The target is a bacterial intracellular proteinase inhibitor BsuPI domain-containing protein: MVSSSSPYYANIENEYYYFSLTPLSANERHCGFRLILKNKTTQTLTLDWNKTYYIHNNERKGGFIFDGVDYEYRNDPKRPEKIKPWDIFIKTIWPTVLASGERNQWTQMPMESGRHGVEATILLDGKIFTEKLNVQMSILEK

The starting design is a 78-residue minibinder: MKRQPTKEELEKFYEEHKEELEKAVEEFMKEKPGLFFGSPRENSIDFLVFLYNVRDIDDLDIPEELKEKYKKLIEKSN

Predicted starting complex, target first:
């Protein structure tokens, strides 16, 4: 089976930041995202993982796991990402609910059809921004 | 100005620059581990989408020749 996203990636930009989300494929199925958050300001921009959710069909479905997170601690609070002025934060993330493993290792299950994305909490100089980005995932049998 | 490349343009660019692109992705993965997890082809095409997504490609530590070639691909041509 082969999956495709429409659009290829989702993004939003304002005077403070550029934020984008690209589904990543392996074995012709999409399993995770590349997250990009560029700080366009002179202040520290913060991404709060503990208030950043995987969205499937408009429902929050838990958080994200990524390199450096042991499977057994997948649901523990995570340190926020602090992004220096003018810097770009880039990370590959996977929905924790799609991770399967034990102790410190995990593998990713593919995304089903439907709407997939992120609801992120971004902090800047005492302001709180909530950004939703999603794509439509389609799965075709060969 | 940038334009989003089509799937066909990304695939053609990969086929035309296959060896160079796969090598660049491999080197980039050494510096930024965990960004790509597919086959060499999948990673290369995802890398091209990644390059388009980065609004300031000149801030990335990737080969200048690859930056120049990709900038020509995503330039608006009307």

The site is mostly strand surface, with a hydrophobic stretch formed by target L24, I36, I90 and W94, nearby charges at E13, R34 and K38, and a loop carrying Y8 and Y9. The binder lays helix 2 and its flanking loops across the strands, while its N-terminal region meets the tyrosine loop.

All structures and binding outcomes here are computer predictions, not measurements. Each variant mutates the reference, the best binder so far.

## Variant 1: position 36

Problem: What does F36->I do in the binder loop before helix 2?

Solution: It is predicted to weaken binding. F36 only grazes target R34, yet with isoleucine no reliable complex is modelled. So little contact cannot explain the loss, and the ring may instead support the binder's own loop.

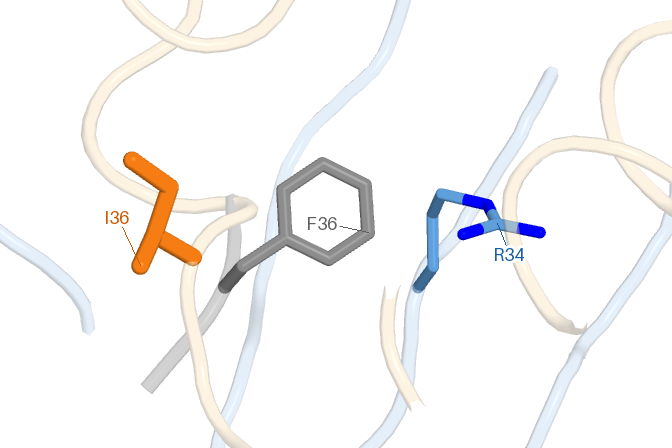
F36->I near target R34, with the old side chain gray, the new one orange and target residues blue. These views use one predicted model apiece and draw its polar contacts as dashes; the text follows the consensus of the predictions, so the two can differ.

## Variant 2: positions 42 and 55

Problem: How does E42->Q/R55->F, in helix 2 and the following loop, compare with the reference?

Solution: It ranks about the same. Binder E42 lies against target S25 and A26 and hydrogen-bonds to the backbone of N27 and E28, whereas Q42 bonds to target Y8. Binder F55 gives up arginine's salt bridge to target E13 but packs against E13, Y18 and K38. New contacts may offset the lost ones, and the reference stays.

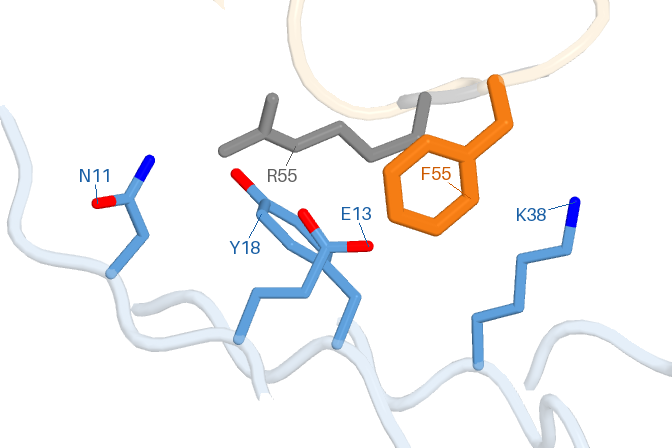
R55->F with target N11, E13, Y18 and K38.

## Variant 3: position 54

Problem: Does V54->I, in helix 2, change the ranking?

Solution: The ranking is essentially unchanged. Valine brushes target I88, and the longer isoleucine also reaches target I36 and I90. The chemistry suits this hydrophobic patch, but the contacts remain faint, and the mutation is not kept.

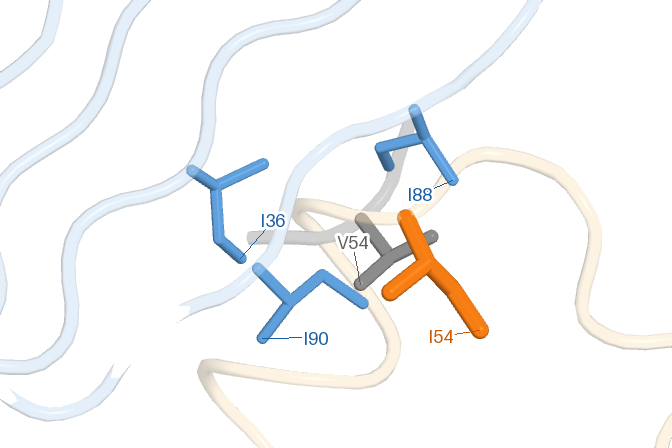
V54->I with target I36, I88 and I90.

## Variant 4: positions 36 and 42

Problem: What follows from F36->V/E42->R?

Solution: This variant is expected to be a weaker binder. It has no dependable docking arrangement. It removes both the loop's ring near target R34 and an acid that accepts hydrogen bonds from the target backbone, a role arginine's side chain cannot fill. Either mutation could be responsible.

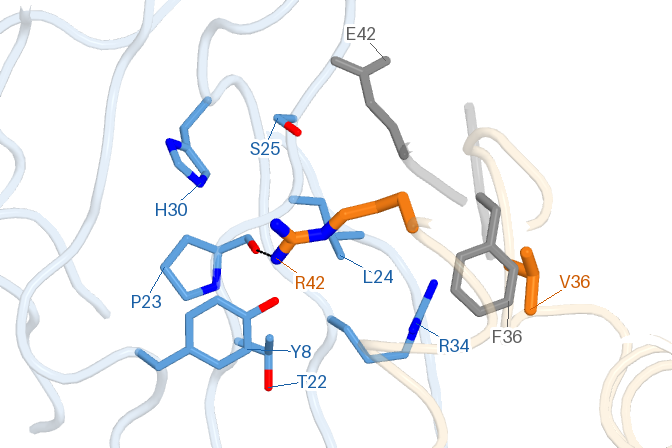
F36->V/E42->R with target Y8, T22, P23, L24, S25, H30 and R34.

## Variant 5: positions 35 and 46

Problem: How does L35->V/D46->Y, in the loop and helix 2, fare?

Solution: It ranks lower. In the reference, binder L35 packs against target I90 and K91, and D46 sits by target L24 and R34. The variant's placement is uncertain. Valine may be too short, or tyrosine too bulky for a spot that suits a small acid, but the two effects cannot be separated.

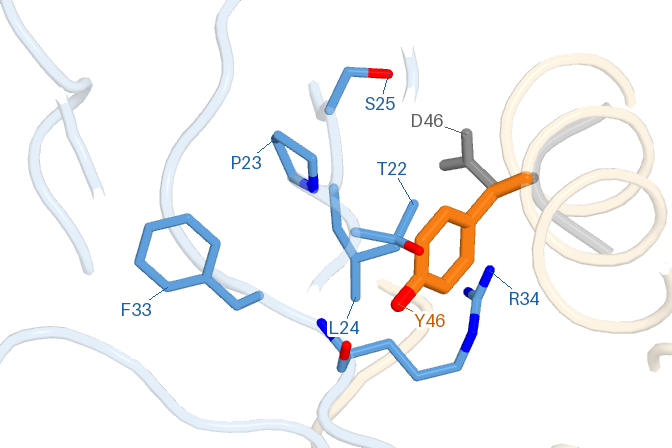
D46->Y, laid onto the earlier design's pose, with target T22, P23, L24, S25, F33 and R34.

## Variant 6: position 4

Problem: What is the effect of Q4->K in the N-terminal loop?

Solution: The mutation is predicted to strengthen binding. Lysine keeps glutamine's packing against target Y9 and adds a hydrogen bond to target N11, plausibly through its longer reach. Elsewhere, binder E11 bonds to target Y8, and binder G38 pairs its backbone with that of target S25, although binder F37 loses some packing. This becomes the reference.

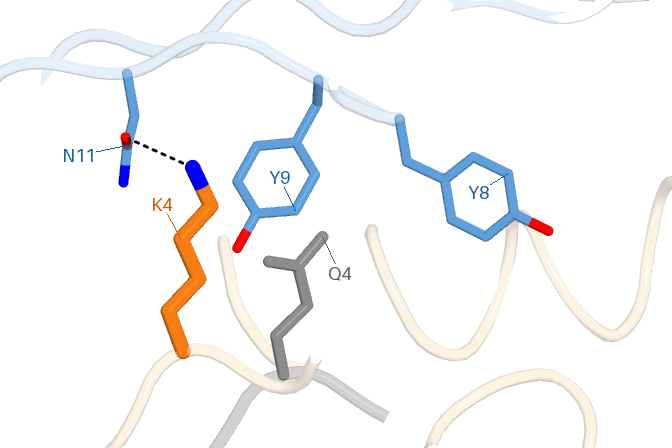
Q4->K with target Y8, Y9 and N11.

## Variant 7: position 36

Problem: How does the larger ring of F36->W perform?

Solution: It ranks far worse. The light touch of phenylalanine on target R34 gives way to a complex that cannot be placed reliably. Aromatic character alone seems insufficient, so the loop may need phenylalanine's particular shape.

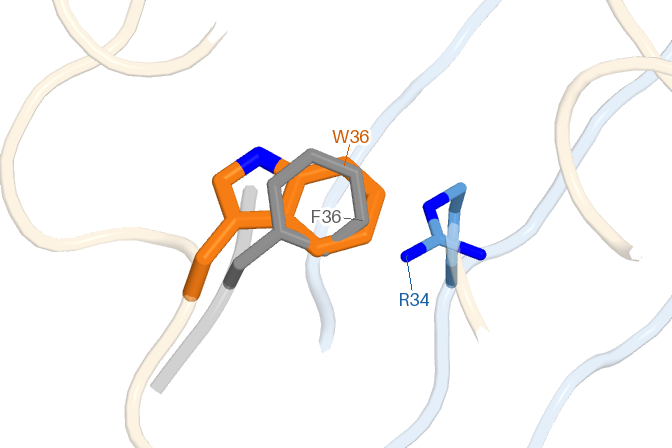
F36->W, laid onto the earlier design's pose, with target R34.

## Variant 8: position 54

Problem: What does V54->I do now that the binder carries K4?

Solution: This time it ranks better and is carried forward. Valine skims target I36 and I88, and isoleucine extends to I90 as well. It may fill the patch more fully, but nearly identical contacts bring no gain in variant 3, so they do not explain the difference.

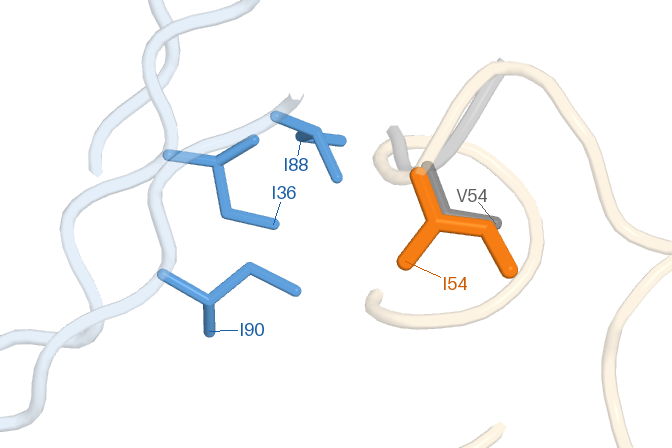
V54->I with target I36, I88 and I90.

## Variant 9: positions 4 and 37

Problem: Where does the double loop mutation K4->H/F37->Y rank?

Solution: It ranks below the reference. Binder H4 still packs against target Y9 and adds a hydrogen bond to it, while Y37 meets target L24, T92 and W94 just as F37 does. The contacts show no clear cause. A hydroxyl in hydrophobic surroundings or the loss of lysine's charge could be costly.

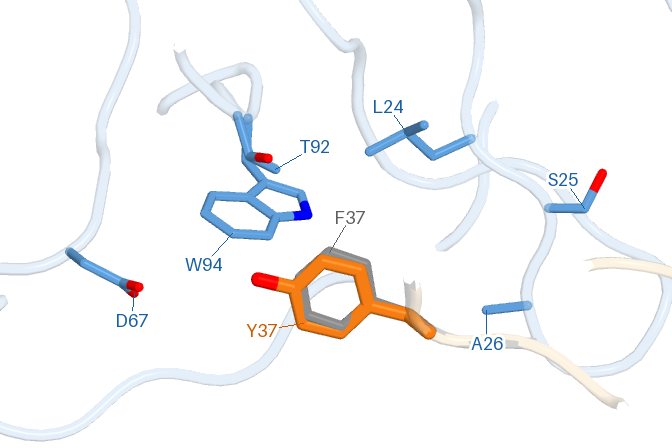
F37->Y with target L24, S25, A26, D67, T92 and W94.

## Variant 10: position 32

Problem: What happens with K32->Y, in the loop before helix 2?

Solution: The variant is expected to be a much stronger binder. Lysine has no lasting contact with the target, whereas tyrosine settles against target I90. Binder L35 also gains packing with target R34 and I90. The ring probably extends the hydrophobic cover over this strand, and the variant becomes the reference.

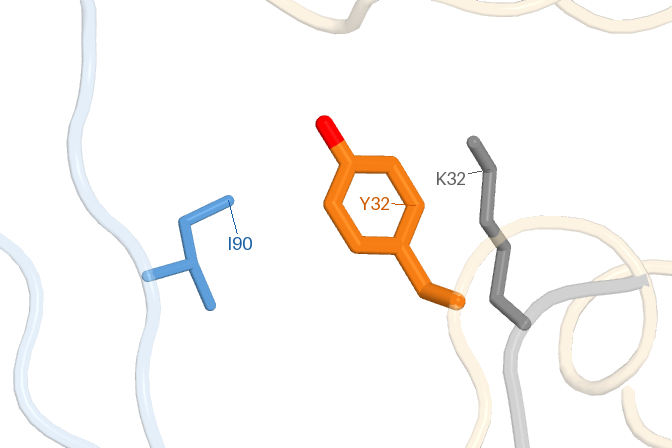
K32->Y with target I90.

## Variant 11: position 60

Problem: Does the isomer swap L60->I, in the loop after helix 2, matter?

Solution: It is predicted to weaken binding greatly. Leucine's faint contact with target I90 disappears, and binder Y32 and L35 also lose their packing there. Branching closer to the backbone may disturb how the binder's side chains fit together around this patch.

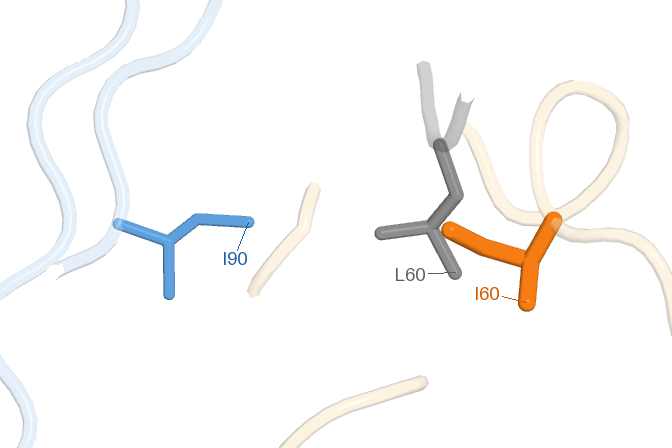
L60->I with target I90.

## Variant 12: position 59

Problem: What does D59->V do in the same loop?

Solution: It ranks much lower. Aspartate forms a salt bridge with target K38 and packs against K38 and I88, while valine makes no persistent contact. Binder Y32 also leaves target I90. The charge pair likely holds this edge of the interface in place.

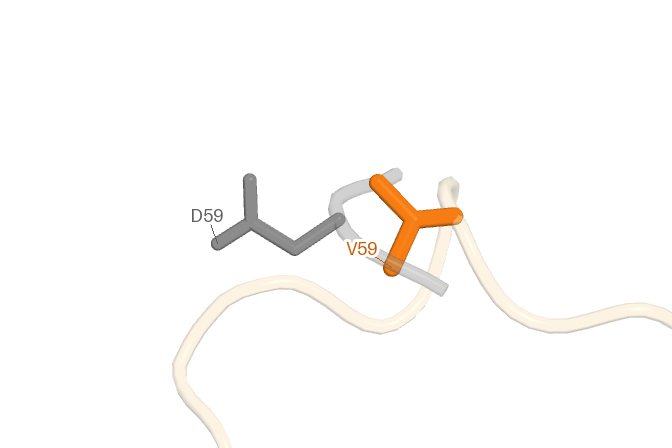
D59->V, with the old binder laid onto the new pose and no target residue near enough to draw.

## Variant 13: position 55

Problem: How does R55->F behave on its own?

Solution: A much weaker binder is expected. Arginine pairs with target E13 and lies against Y18, and without it the complex is poorly defined. Phenylalanine cannot supply the charge, which may explain the loss. Its tolerance in variant 2, alongside Q42 in an earlier design, suggests that the need depends on context.

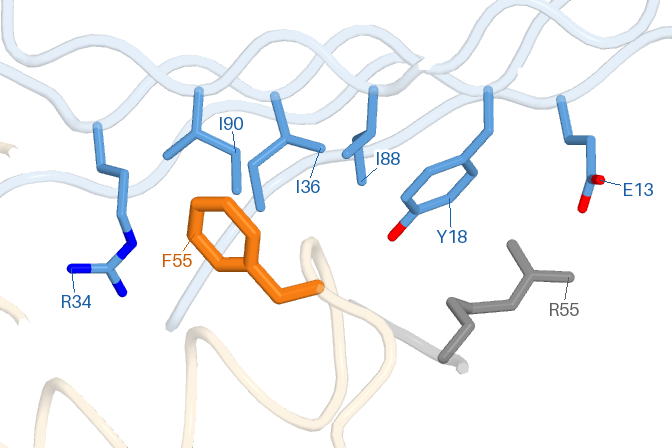
R55->F, laid onto the earlier design's pose, with target E13, Y18, R34, I36, I88 and I90.

## Variant 14: position 42

Problem: What comes of E42->G in helix 2?

Solution: Binding is predicted to weaken sharply. Glycine loses glutamate's packing with target S25 and A26 and its hydrogen bonds to the backbone of target N27 and E28. It may also loosen the helix. Glutamine's acceptance in variant 2 suggests that a long polar side chain can matter more than the charge itself.

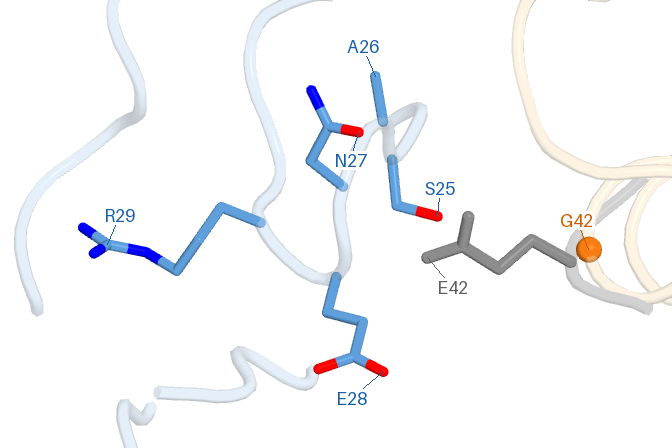
E42->G with target S25, A26, N27, E28 and R29.

## Variant 15: positions 50 and 52

Problem: How does helix 2 respond to F50->L/Y52->L?

Solution: The variant ranks level with the reference, which is retained. Binder F50 covers target R34, I36 and I90, while L50 keeps only I90. Binder L52 trades a marginal touch on target Y9 for packing against Y8. Gains at the tyrosine loop may balance losses on the strands, which include binder Y32's contact with target I90.

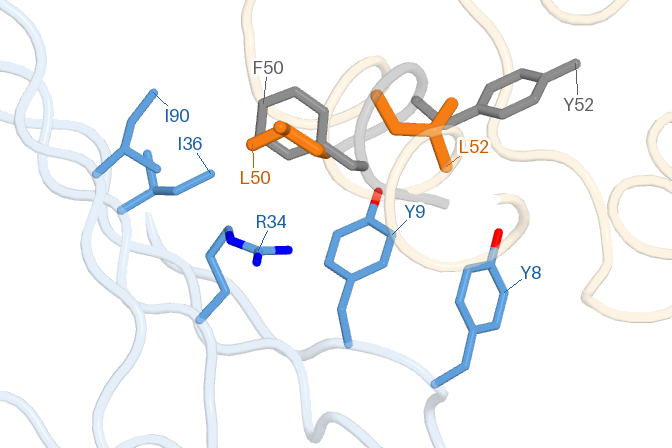
F50->L/Y52->L with target Y8, Y9, R34, I36 and I90.

## Variant 16: positions 7 and 43

Problem: What is the result of K7->Y/N43->D, in helices 1 and 2?

Solution: The pair ranks higher and becomes the reference. Binder Y7 packs against target Y8, as lysine does, but loses the backbone hydrogen bond to it. Binder P5 now supplies such a bond, and K4 also packs against target Y8. Position 43 stays clear of the target with either residue. Aromatic packing is a plausible benefit, though neither mutation is tested alone.

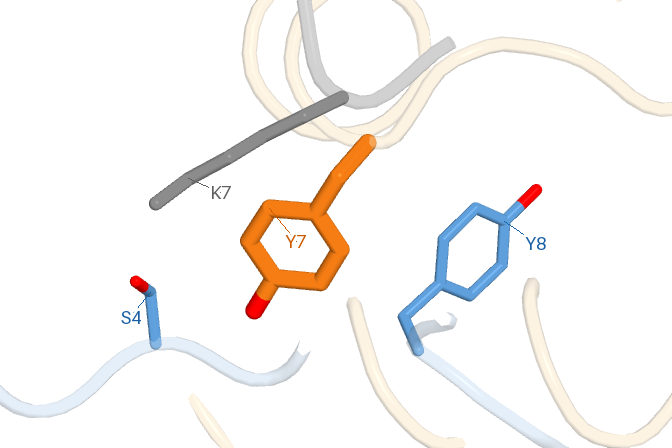
K7->Y with target S4 and Y8.

## Variant 17: position 55

Problem: How does R55->Y, a ring with a polar hydroxyl, compare?

Solution: It ranks far below the reference. No trustworthy binding arrangement emerges once arginine's contacts with target E13 and Y18 are removed. In this background, a hydroxyl apparently cannot replace the salt bridge.

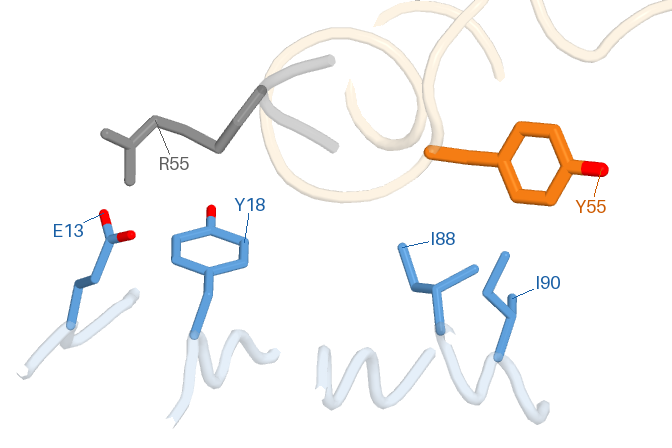
R55->Y, laid onto the earlier design's pose, with target E13, Y18, I88 and I90.

## Variant 18: position 36

Problem: What does F36->W do in the current reference?

Solution: Again, it is predicted to weaken binding substantially. Tryptophan grazes target T92 instead of R34. Binder N53 gains hydrogen bonds, but E42 loses its contacts with target A26 and N27, and K4 comes away from target Y8. These distant shifts fit the idea that F36 helps set the binder's shape.

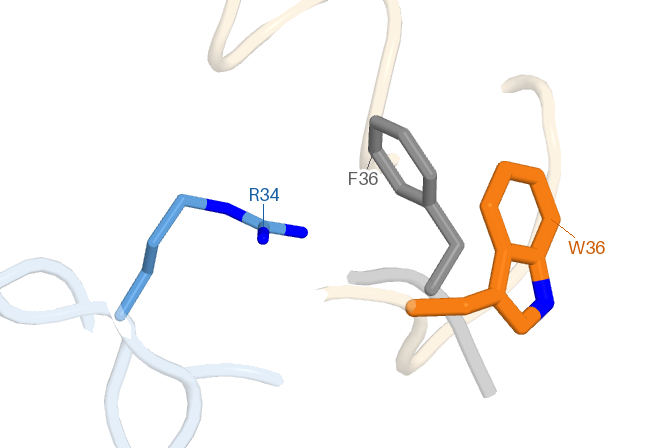
F36->W with target R34.

## The overall best design

Variant 16 is the best design. It carries Q4->K/K7->Y/K32->Y/N43->D/V54->I, ranks far better than the start and has a confidently predicted interface.

Its sequence is: MKRKPTYEELEKFYEEHKEELEKAVEEFMKEYPGLFFGSPREDSIDFLVFLYNIRDIDDLDIPEELKEKYKKLIEKSN

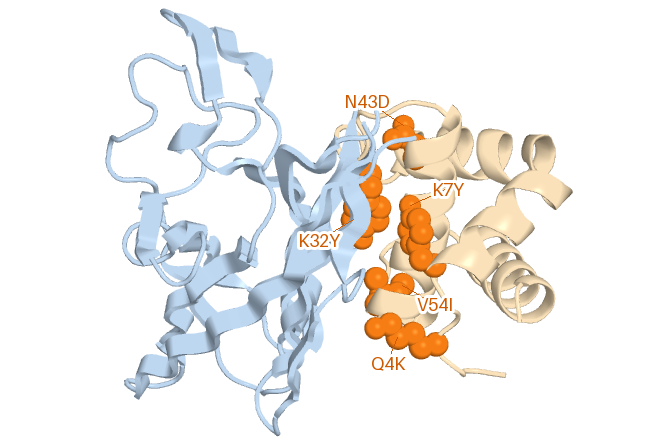
The whole final complex, with the target pale blue, the binder pale orange and side chains that differ from the start as orange spheres.

## What this target wants

The predictions favor hydrophobic cover on the target's strands. Binder Y32, L35 and F50 converge on target I90, with I54 and L60 nearby, while binder F37 packs against target L24 and W94. Tyrosine at position 32 gives the clearest gain. At the target's Y8 and Y9 loop, long or aromatic side chains are favored, as with binder K4 and Y7, supported by L10 and V49.

Around this packing, the predictions favor matched polar partners: binder R55 for target E13, binder D59 for target K38, and binder E42 for the target backbone at N27 and E28. Binder D46 also pairs with target R34, and binder N53 hydrogen-bonds to target Y18, S20 and T22, though neither is tested in isolation.

They disfavor glycine at binder position 42, valine at 59 and a ring introduced alone at 55. They also favor keeping binder F36 and L60, where even similar side chains rank worse despite how little these residues touch the target.